# Editing a minibinder against a bacterial DUF1273 protein

The binder covered a mostly helical surface of a bacterial DUF1273 domain-containing protein. Two helical stretches of the target lay side by side there, one rich in charged side chains, the other presenting a tyrosine and a cysteine among polar neighbours. The 84-residue minibinder met them with its second and third helices.

Target sequence: MKKTVCFTGHRVLSESAKQLFSRLYTVLEKLVTEQGITDFYAGGAVGFDTIAAKCVLRLRDALKEGAEVRLHLVLPCCNEDQTKNWTAEQKYEFRCILQRADSVEYTAQKHDPQCMGRRNAKLVEYATHYCVCYYDINHRSGTAQTVNLAKQKGLQIINLFTT

Starting binder sequence: QALRDLFADDDDDDDDDDDEAERAFEAFQAFFDALHNFLEAQAKKYKKAGDKEMAKFFKFLLDIQYRLQELFVDDFREYKEERQ

Co-folded model of the target and the binder:
């Protein structure tokens, strides 16, 4: 039976992307090598989602035949709608991640007001062991709502956000 | 570091500097797209041919290409943030 993780986190980071990448990579490496996690589900958003996807891909490349590591993208709408207002580098990073992901699922074709919520519910549905997240617990947010769904499902929560 | 040098311009006009940096970034994207496509095609070619050593070699080059691509994107983002 596959052991899986979902990601959820803020789009805006309160620390350098390099520091967060390093801390997250260490966490994910342990989940793969010590806990037997094989499959990671990410939402494809800017910020934490991008860092998480890049970590999974880096880990997949580093471990090669030593472990099974797969990145699955669960996207709220078509690429055009999702990236419409993103910067050139954000669009490029997304395209590169999309090209390298092991699977891609679109939970809607066009953007609508509920598409992010539906995508987030799917992320939690696919997770079996952990929700790895990045959010301020003292602030209401869509990330906090997704983490609450993960708690209700009984997933272990690993929050990388520091105050 | 090389991306920062490429994006830096000694003109006094900040708008021209931003336009040149964006054009350089776009050219950089095209370069990495072409390099990726070539390396991926070679890796697939040798995998189909059963040549494990050559397939591993081109997979290794793909890993390097991905790392370089990530470094350049990170440097470009830092360049833009420092100029804001």
């Amino acid at each position: 039976m596959k052991k899986t993780v979902c990601f959820t986190g803020h789009r805006v980071l309160s620390e350098s992307a390099k520091q967060l990448f390093s801390r997250l990579y260490t966490v994910l490496e342990k989940l793969v090598t010590e806990q037997g996690i094989t499959d990671f589900y990410a939402g494809g958003a800017v910020g934490f989602d991008t860092i998480a996807a890049k970590c999974v891909l880096r880990l997949r490349d580093a471990l090669k035949e030593g472990a099974e590591v797969r990145l699955h993208l669960v996207l709220p709408c078509c690429n055009e709608d999702q990236t419409k207002n993103w910067t050139a580098e954000q669009k490029y990073e997304f395209r590169c991640i999309l090209q390298r992901a092991d699977s891609v699922e679109y939970t809607a074709q066009k953007h609508d007001p509920q598409c992010m919520g539906r995508r987030n519910a799917k992320l939690v549905e696919y997770a079996t062991h952990y929700c790895v997240c990045y959010y301020d617990i003292n602030h209401r947010s869509g990330t906090a709502q997704t983490v609450n769904l993960a708690k209700q499902k009984g997933l272990q929560i690993i929050n990388l956000f520091t105050t | 570091q090389a991306l920062r040098d490429l994006f830096a311009d000694d003109d006094d006009d900040d708008d021209d500097d931003d336009d040149e940096a964006e054009r350089a970034f776009e050219a950089f994207q095209a370069f990495f797209d072409a390099l990726h496509n070539f390396l991926e095609a070679q890796a697939k070619k040798y995998k189909k041919a059963g040549d494990k050593e050559m397939a591993k070699f081109f997979k290794f080059l793909l890993d390097i290409q991905y790392r370089l691509q990530e470094l350049f994107v990170d440097d470009f983002r830092e360049y833009k943030e420092e100029r804001q």

All structures and binding effects described here were predicted by computation, and none was measured in a laboratory. Each mutant was made from, and compared with, the best design so far, called the reference.

## 1. V73I

Binder V73, in helix 3, rested against target Y92 and E93. The V73I mutant was a better predicted binder and became the reference. Isoleucine kept the same partners, while binder Q69 gained a hydrogen bond to target Y92 and binder K80 settled against target E89. The extra carbon probably filled the space beside the tyrosine more snugly.

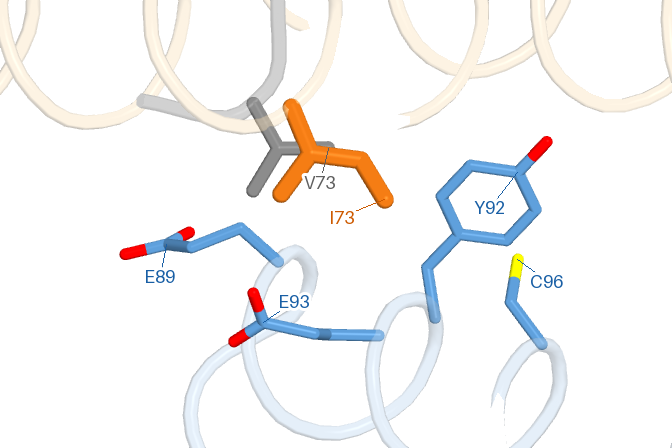
V73I, with the old side chain in gray, the new one in orange and target E89, Y92, E93 and C96 in blue. In every panel, a dashed line is a polar contact in that particular model; the discussion ignores those that don't recur across predictions.

## 2. Q29G

In helix 2, binder Q29 lay against target Y92 and hydrogen-bonded to R95. With Q29G, predicted binding was weaker. Glycine only grazed those residues, and binder H36 lost its hydrogen bond to target Q99. Removing the side chain likely cost both packing and a polar contact in this setting.

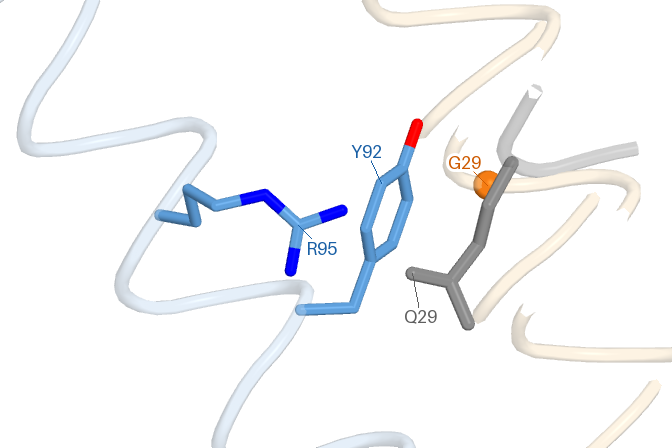
Q29G beside target Y92 and R95.

## 3. E70Q

E70Q removed the charge from a helix 3 glutamate that formed a salt bridge with target R58. It scored below the reference. Glutamine hydrogen-bonded to target K54 instead, and the binder's H36 bond to Q99 and K80 packing against E89 disappeared. A neutral amide seemed a poor substitute for an acid among these basic target residues.

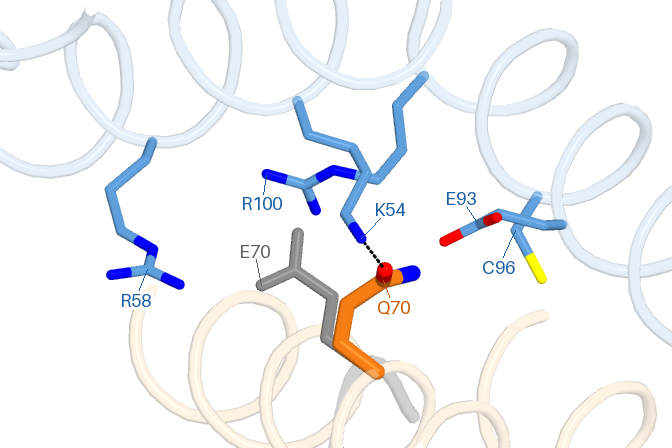
E70Q with target K54, R58, E93, C96 and R100.

## 4. Q29L

Q29L put leucine in place of the binder glutamine that touched target Y92 and bonded to R95. The edit was predicted to be very harmful. The complex could not be modelled reliably, so the cause remained uncertain, although leucine's side chain cannot supply a hydrogen bond.

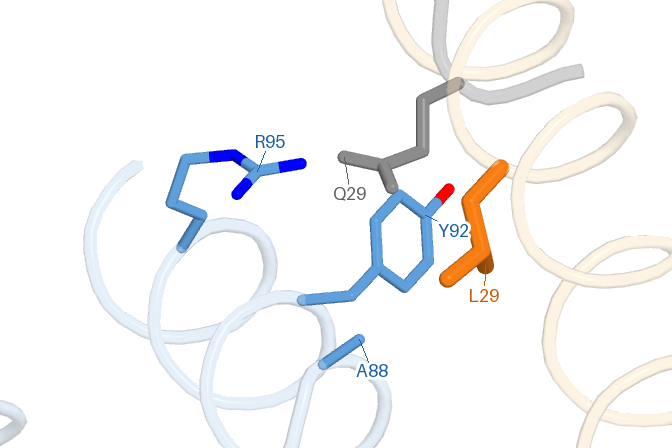
Q29L near target A88, Y92 and R95.

## 5. R67W

Binder R67, in helix 3, leaned on target R58, bringing like charges together. The R67W mutant was a poorer predicted binder. Tryptophan found no lasting partner, and binder F72, D74 and K80 lost their respective contacts with target Y92, K54 and E89. Those losses may have outweighed any relief from repulsion.

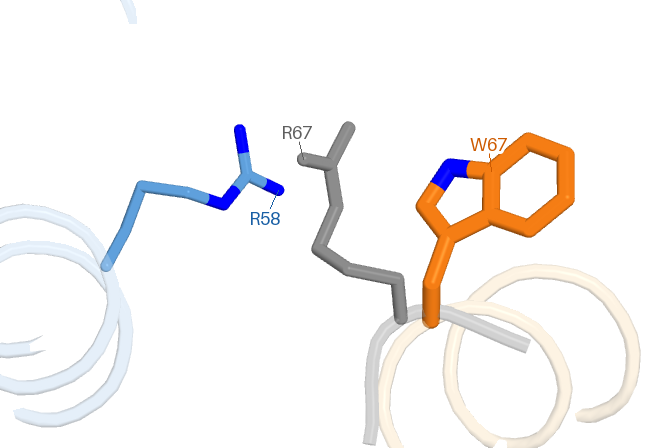
R67W and target R58.

## 6. E70S

E70S exchanged the binder's salt-bridge partner for target R58 for a short, neutral serine. Predicted binding was much weaker, and the binder's placement became unreliable. Together with E70Q, this suggested that position 70 needed negative charge, and perhaps reach as well.

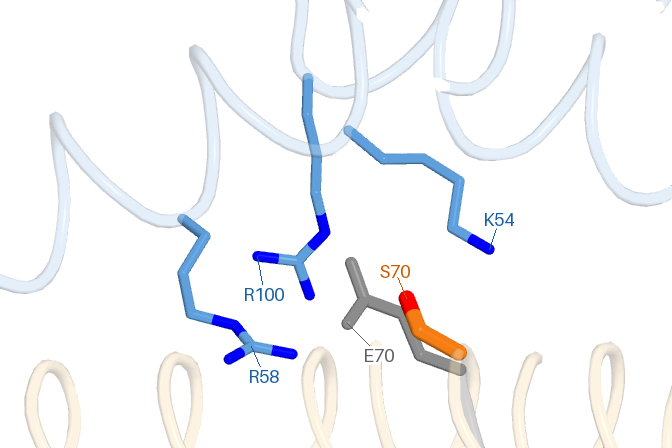
E70S with target K54, R58 and R100.

## 7. F25W

Binder F25, in helix 2, nestled against target A88, E89 and Y92. F25W scored far below the reference. No dependable arrangement of the complex emerged, but the larger indole may have been too bulky for the space that phenylalanine occupied.

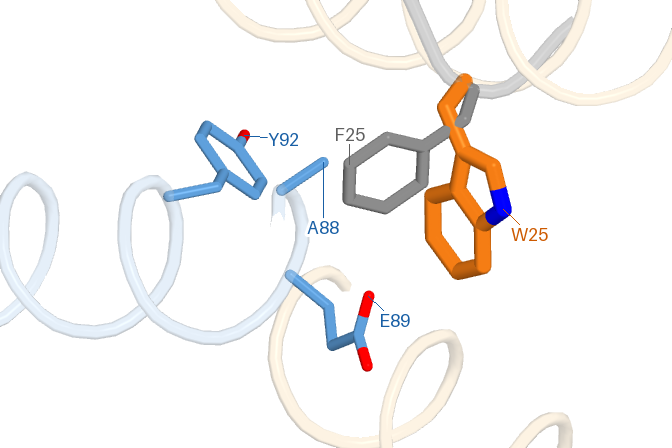
F25W, laid onto the earlier design's pose, with target A88, E89 and Y92.

## 8. Y66W

Y66W enlarged a helix 3 ring that lay against target R100. It was predicted to be helpful and was carried forward. Tryptophan reached target L57, C96 and I97 as well as R100, probably covering more nonpolar surface between the target's helices.

Nearby, binder Q69 gained a hydrogen bond to target R100 but stopped packing against Y92. Binder D63 came to rest on target D61 and lost a salt bridge with K64, and binder H36 lost its bond to Q99.

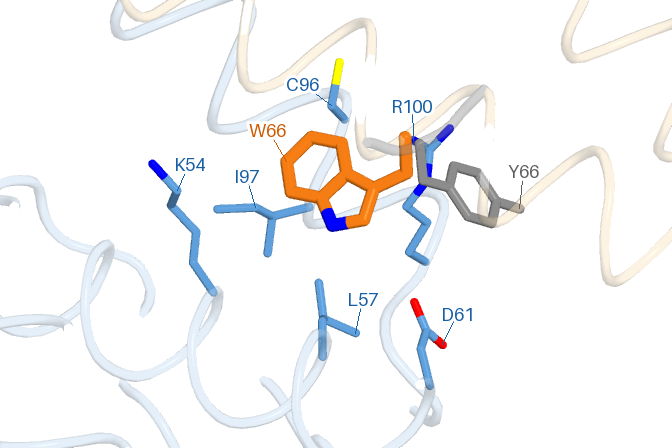
Y66W among target K54, L57, D61, C96, I97 and R100.

## 9. W66F

W66F shrank the binder ring that now spanned target L57, C96, I97 and R100. This mutant was a much poorer predicted binder. Phenylalanine retained L57 and R100 but no longer reached C96 or I97, and binder Q69 lost its bond to R100. With these neighbours, the smaller ring apparently left the patch underfilled.

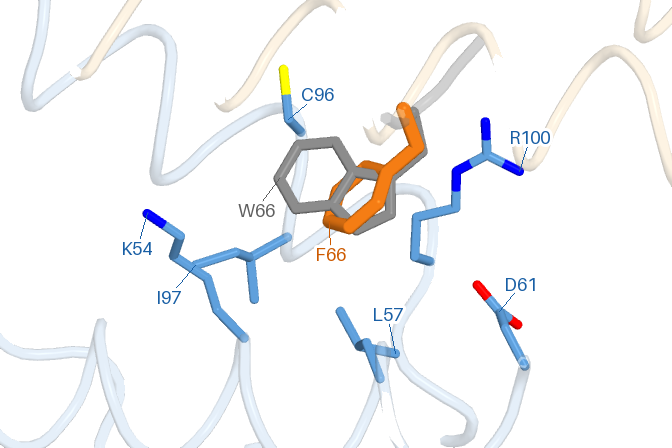
W66F among target K54, L57, D61, C96, I97 and R100.

## 10. F76M

Late in helix 3, binder F76 sat against target E89. Predicted binding was far weaker with F76M. The model gave no trustworthy picture of the contacts; possibly a flexible methionine could not replace a flat ring against the glutamate's carbon chain.

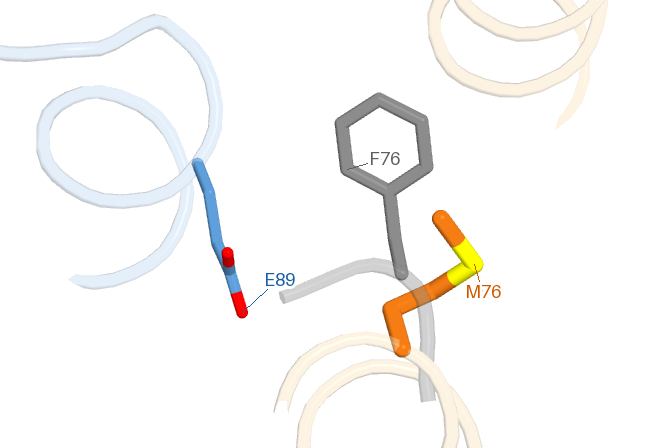
F76M beside target E89.

## 11. F32W

Binder F32, in helix 2, only brushed target Y92. The F32W mutant scored below the reference. Tryptophan made the same marginal contact, so the interface offered no explanation for the drop.

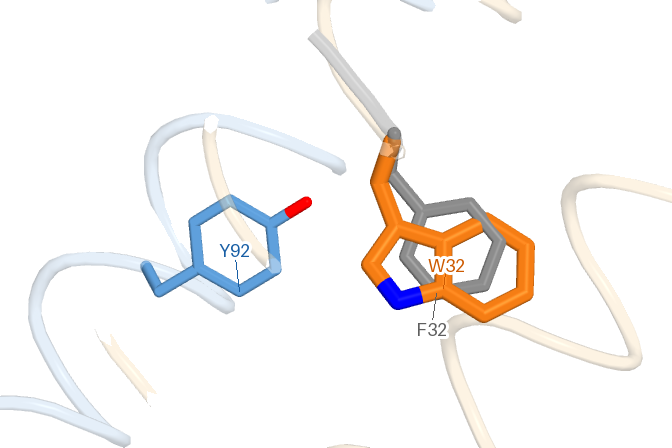
F32W near target Y92.

## 12. Q29L, K56N, D63V and R67W

This mutant combined Q29L, K56N, D63V and R67W. Beforehand, binder Q29 contacted target Y92 and R95, K56 formed a salt bridge with target E65, and D63 and R67 lay against the like-charged target D61 and R58. The combination was predicted to be very harmful.

Binder L29 touched target Y92 and made a backbone hydrogen bond to it, N56 had no stable partner, V63 met D61, and W67 covered R58, D61 and A62. Despite gains elsewhere, including a salt bridge from binder R77 to target E89, the binder lost F25's packing against Y92, Q69's bond to R100 and E70's bridge to R58. These losses plausibly mattered, but no single edit could be blamed.

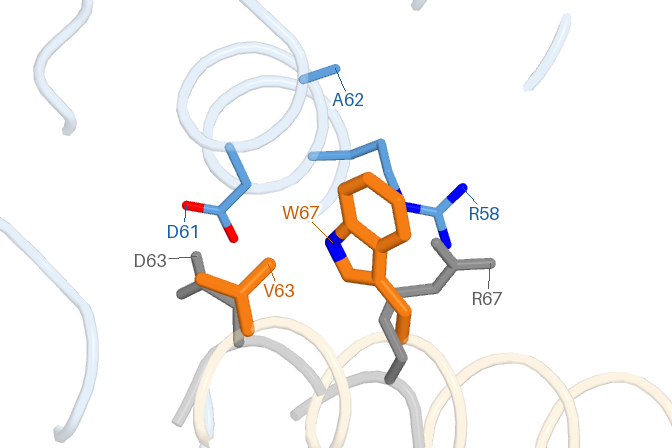
R67W and D63V with target R58, D61 and A62.

## 13. Q65L

Binder Q65, in helix 3, was in only glancing contact with target R100. Q65L made predicted binding stronger, and this mutant became the reference. Leucine touched R100 just as lightly, leaving the gain unexplained by contacts. Its preference for helices may have steadied the binder.

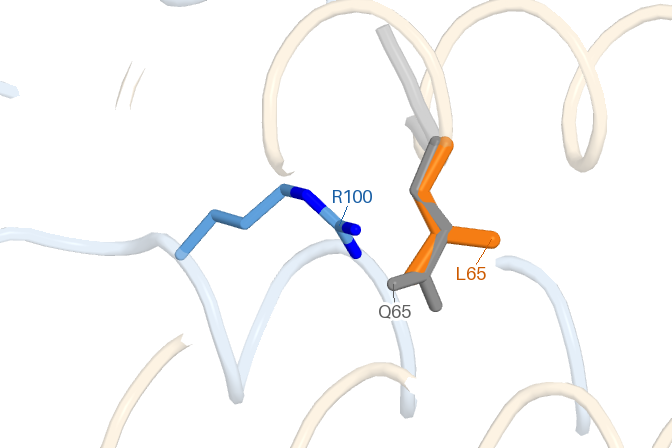
Q65L near target R100.

## 14. F60D

F60D placed an acid at a helix 3 position that had no consistent contact with the target. The edit was predicted to be harmless but brought no gain, and the reference stayed. Aspartate formed a salt bridge with K64, in a target loop. Such a peripheral pair may be worth little when water competes for both charges.

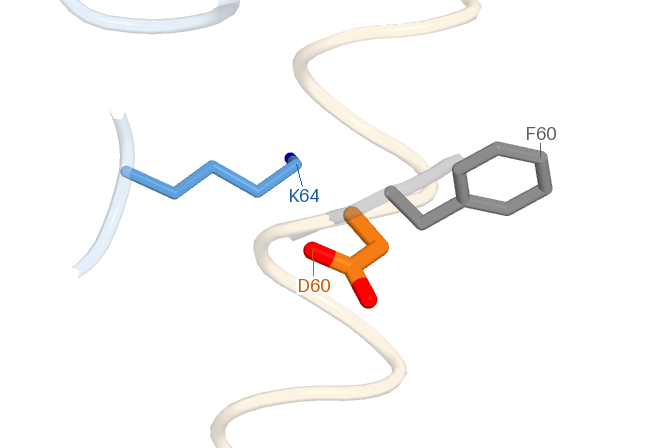
F60D and target K64.

## 15. E78S

In the reference, binder E78 on helix 3 just skimmed target K18. E78S scored about level with the reference and was not kept. Serine made no persistent contact, suggesting that this outlying interaction had contributed little.

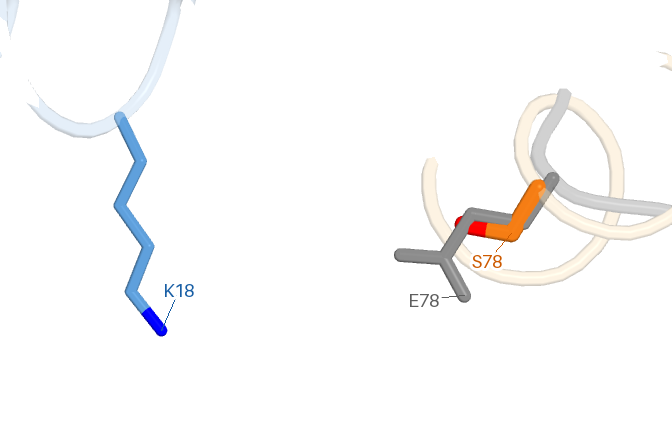
E78S and target K18.

## 16. L62F

Binder L62, in helix 3, lay at the fringe of target R100. The L62F mutant was a far poorer predicted binder. Phenylalanine pressed against R100, but binder H36 and Q69 lost their hydrogen bonds to that arginine, and binder K80 lost its packing against target E89. The ring probably crowded a residue better served by polar partners on that side.

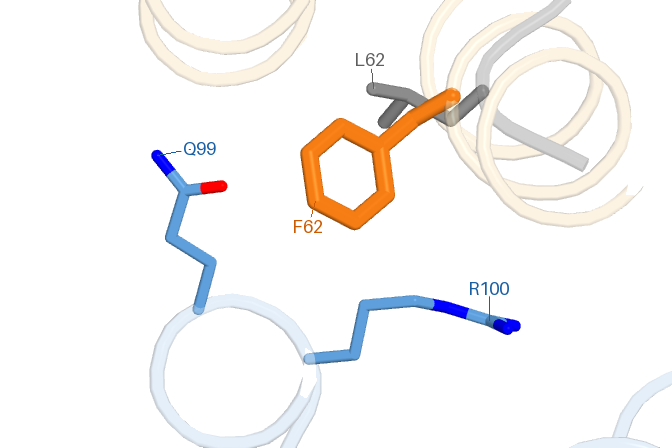
L62F beside target Q99 and R100.

## 17. W66I

W66I replaced the binder tryptophan covering target L57, C96, I97 and R100 with a branched aliphatic side chain. Predicted binding was much weaker. The binder could not be placed with any certainty, but the result suggested that this patch wanted an aromatic face rather than hydrophobicity alone.

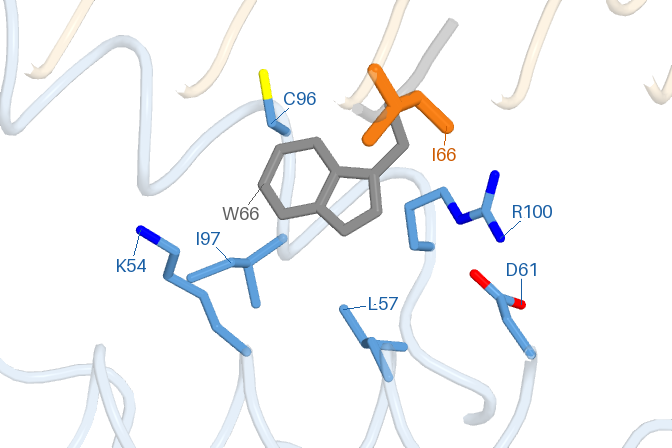
W66I with target K54, L57, D61, C96, I97 and R100.

## 18. Q29G, W66F, R67D and F76Y

Q29G, W66F, R67D and F76Y were made together. In the reference, binder Q29 contacted target Y92 and R95, W66 covered the patch from L57 to R100, R67 leaned on R58, and F76 sat against E89. The mutant scored above the reference and replaced it.

Binder D67 formed a salt bridge with target R58, F66 touched L57, R58 and R100, Y76 stayed against E89, and G29 only grazed Y92 and R95. Binder D33 gained a hydrogen bond to target Q99, and Q69 again lay against Y92. Turning repulsion into attraction at R58 was a plausible benefit, but neither R67D nor F76Y was tried alone. Q29G and W66F had each been predicted to be harmful singly, so their effects may have depended on the other edits.

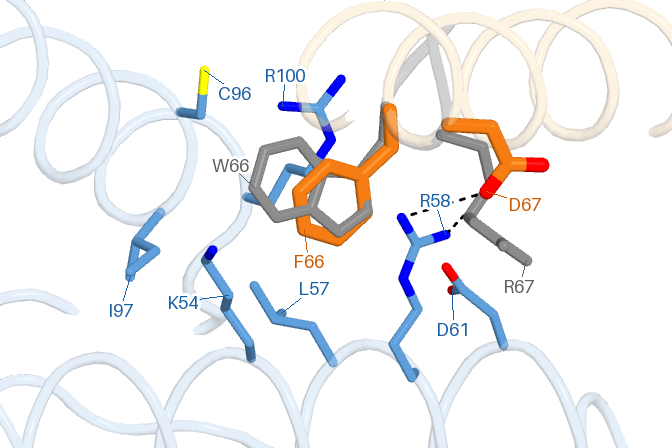
W66F and R67D with target K54, L57, R58, D61, C96, I97 and R100.

## The resulting design

Mutant 18 was the best overall, a far better predicted binder than the start, with a confidently modelled interface. Relative to the start it carried Q29G, Q65L, Y66F, R67D, V73I and F76Y.

Final binder sequence: QALRDLFADDDDDDDDDDDEAERAFEAFGAFFDALHNFLEAQAKKYKKAGDKEMAKFFKFLLDILFDLQELFIDDYREYKEERQ

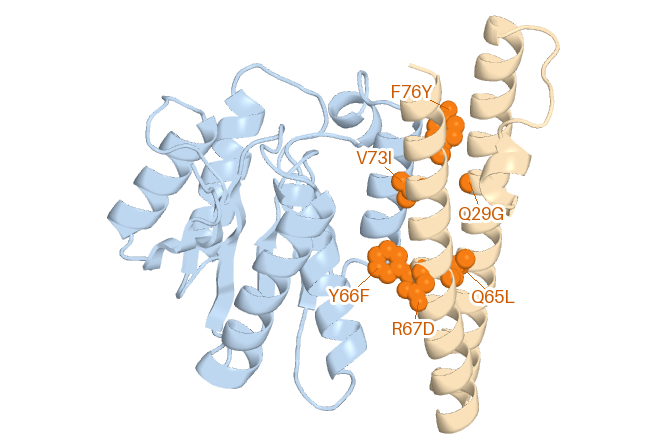
The whole final complex, with the target in pale blue, the binder in pale orange and side chains that differ from the start as orange spheres.

## What this target wants

The predictions favored nonpolar cover around target Y92 and E89, supplied by binder F25, F72, I73 and an aromatic ring at 76. Position 66 also wanted a ring, facing target L57 and R100. Tryptophan did best among single edits there, while phenylalanine succeeded only alongside other changes. Leucine was favored over glutamine at 65.

Around this core, the models favored complementary charges. Binder E70 paired with target K54 and R58, joined at R58 by D67 in the best design. Binder D33 paired with target R95, R77 with E93 and K80 with E89, while binder H36 and Q69 hydrogen-bonded to target R100.

The predictions argued against neutralizing binder position 70, adding bulk at 25, 32 or 62, and placing leucine at 29, isoleucine at 66, tryptophan at 67 or methionine at 76. The peripheral edits at 60 and 78 made little predicted difference.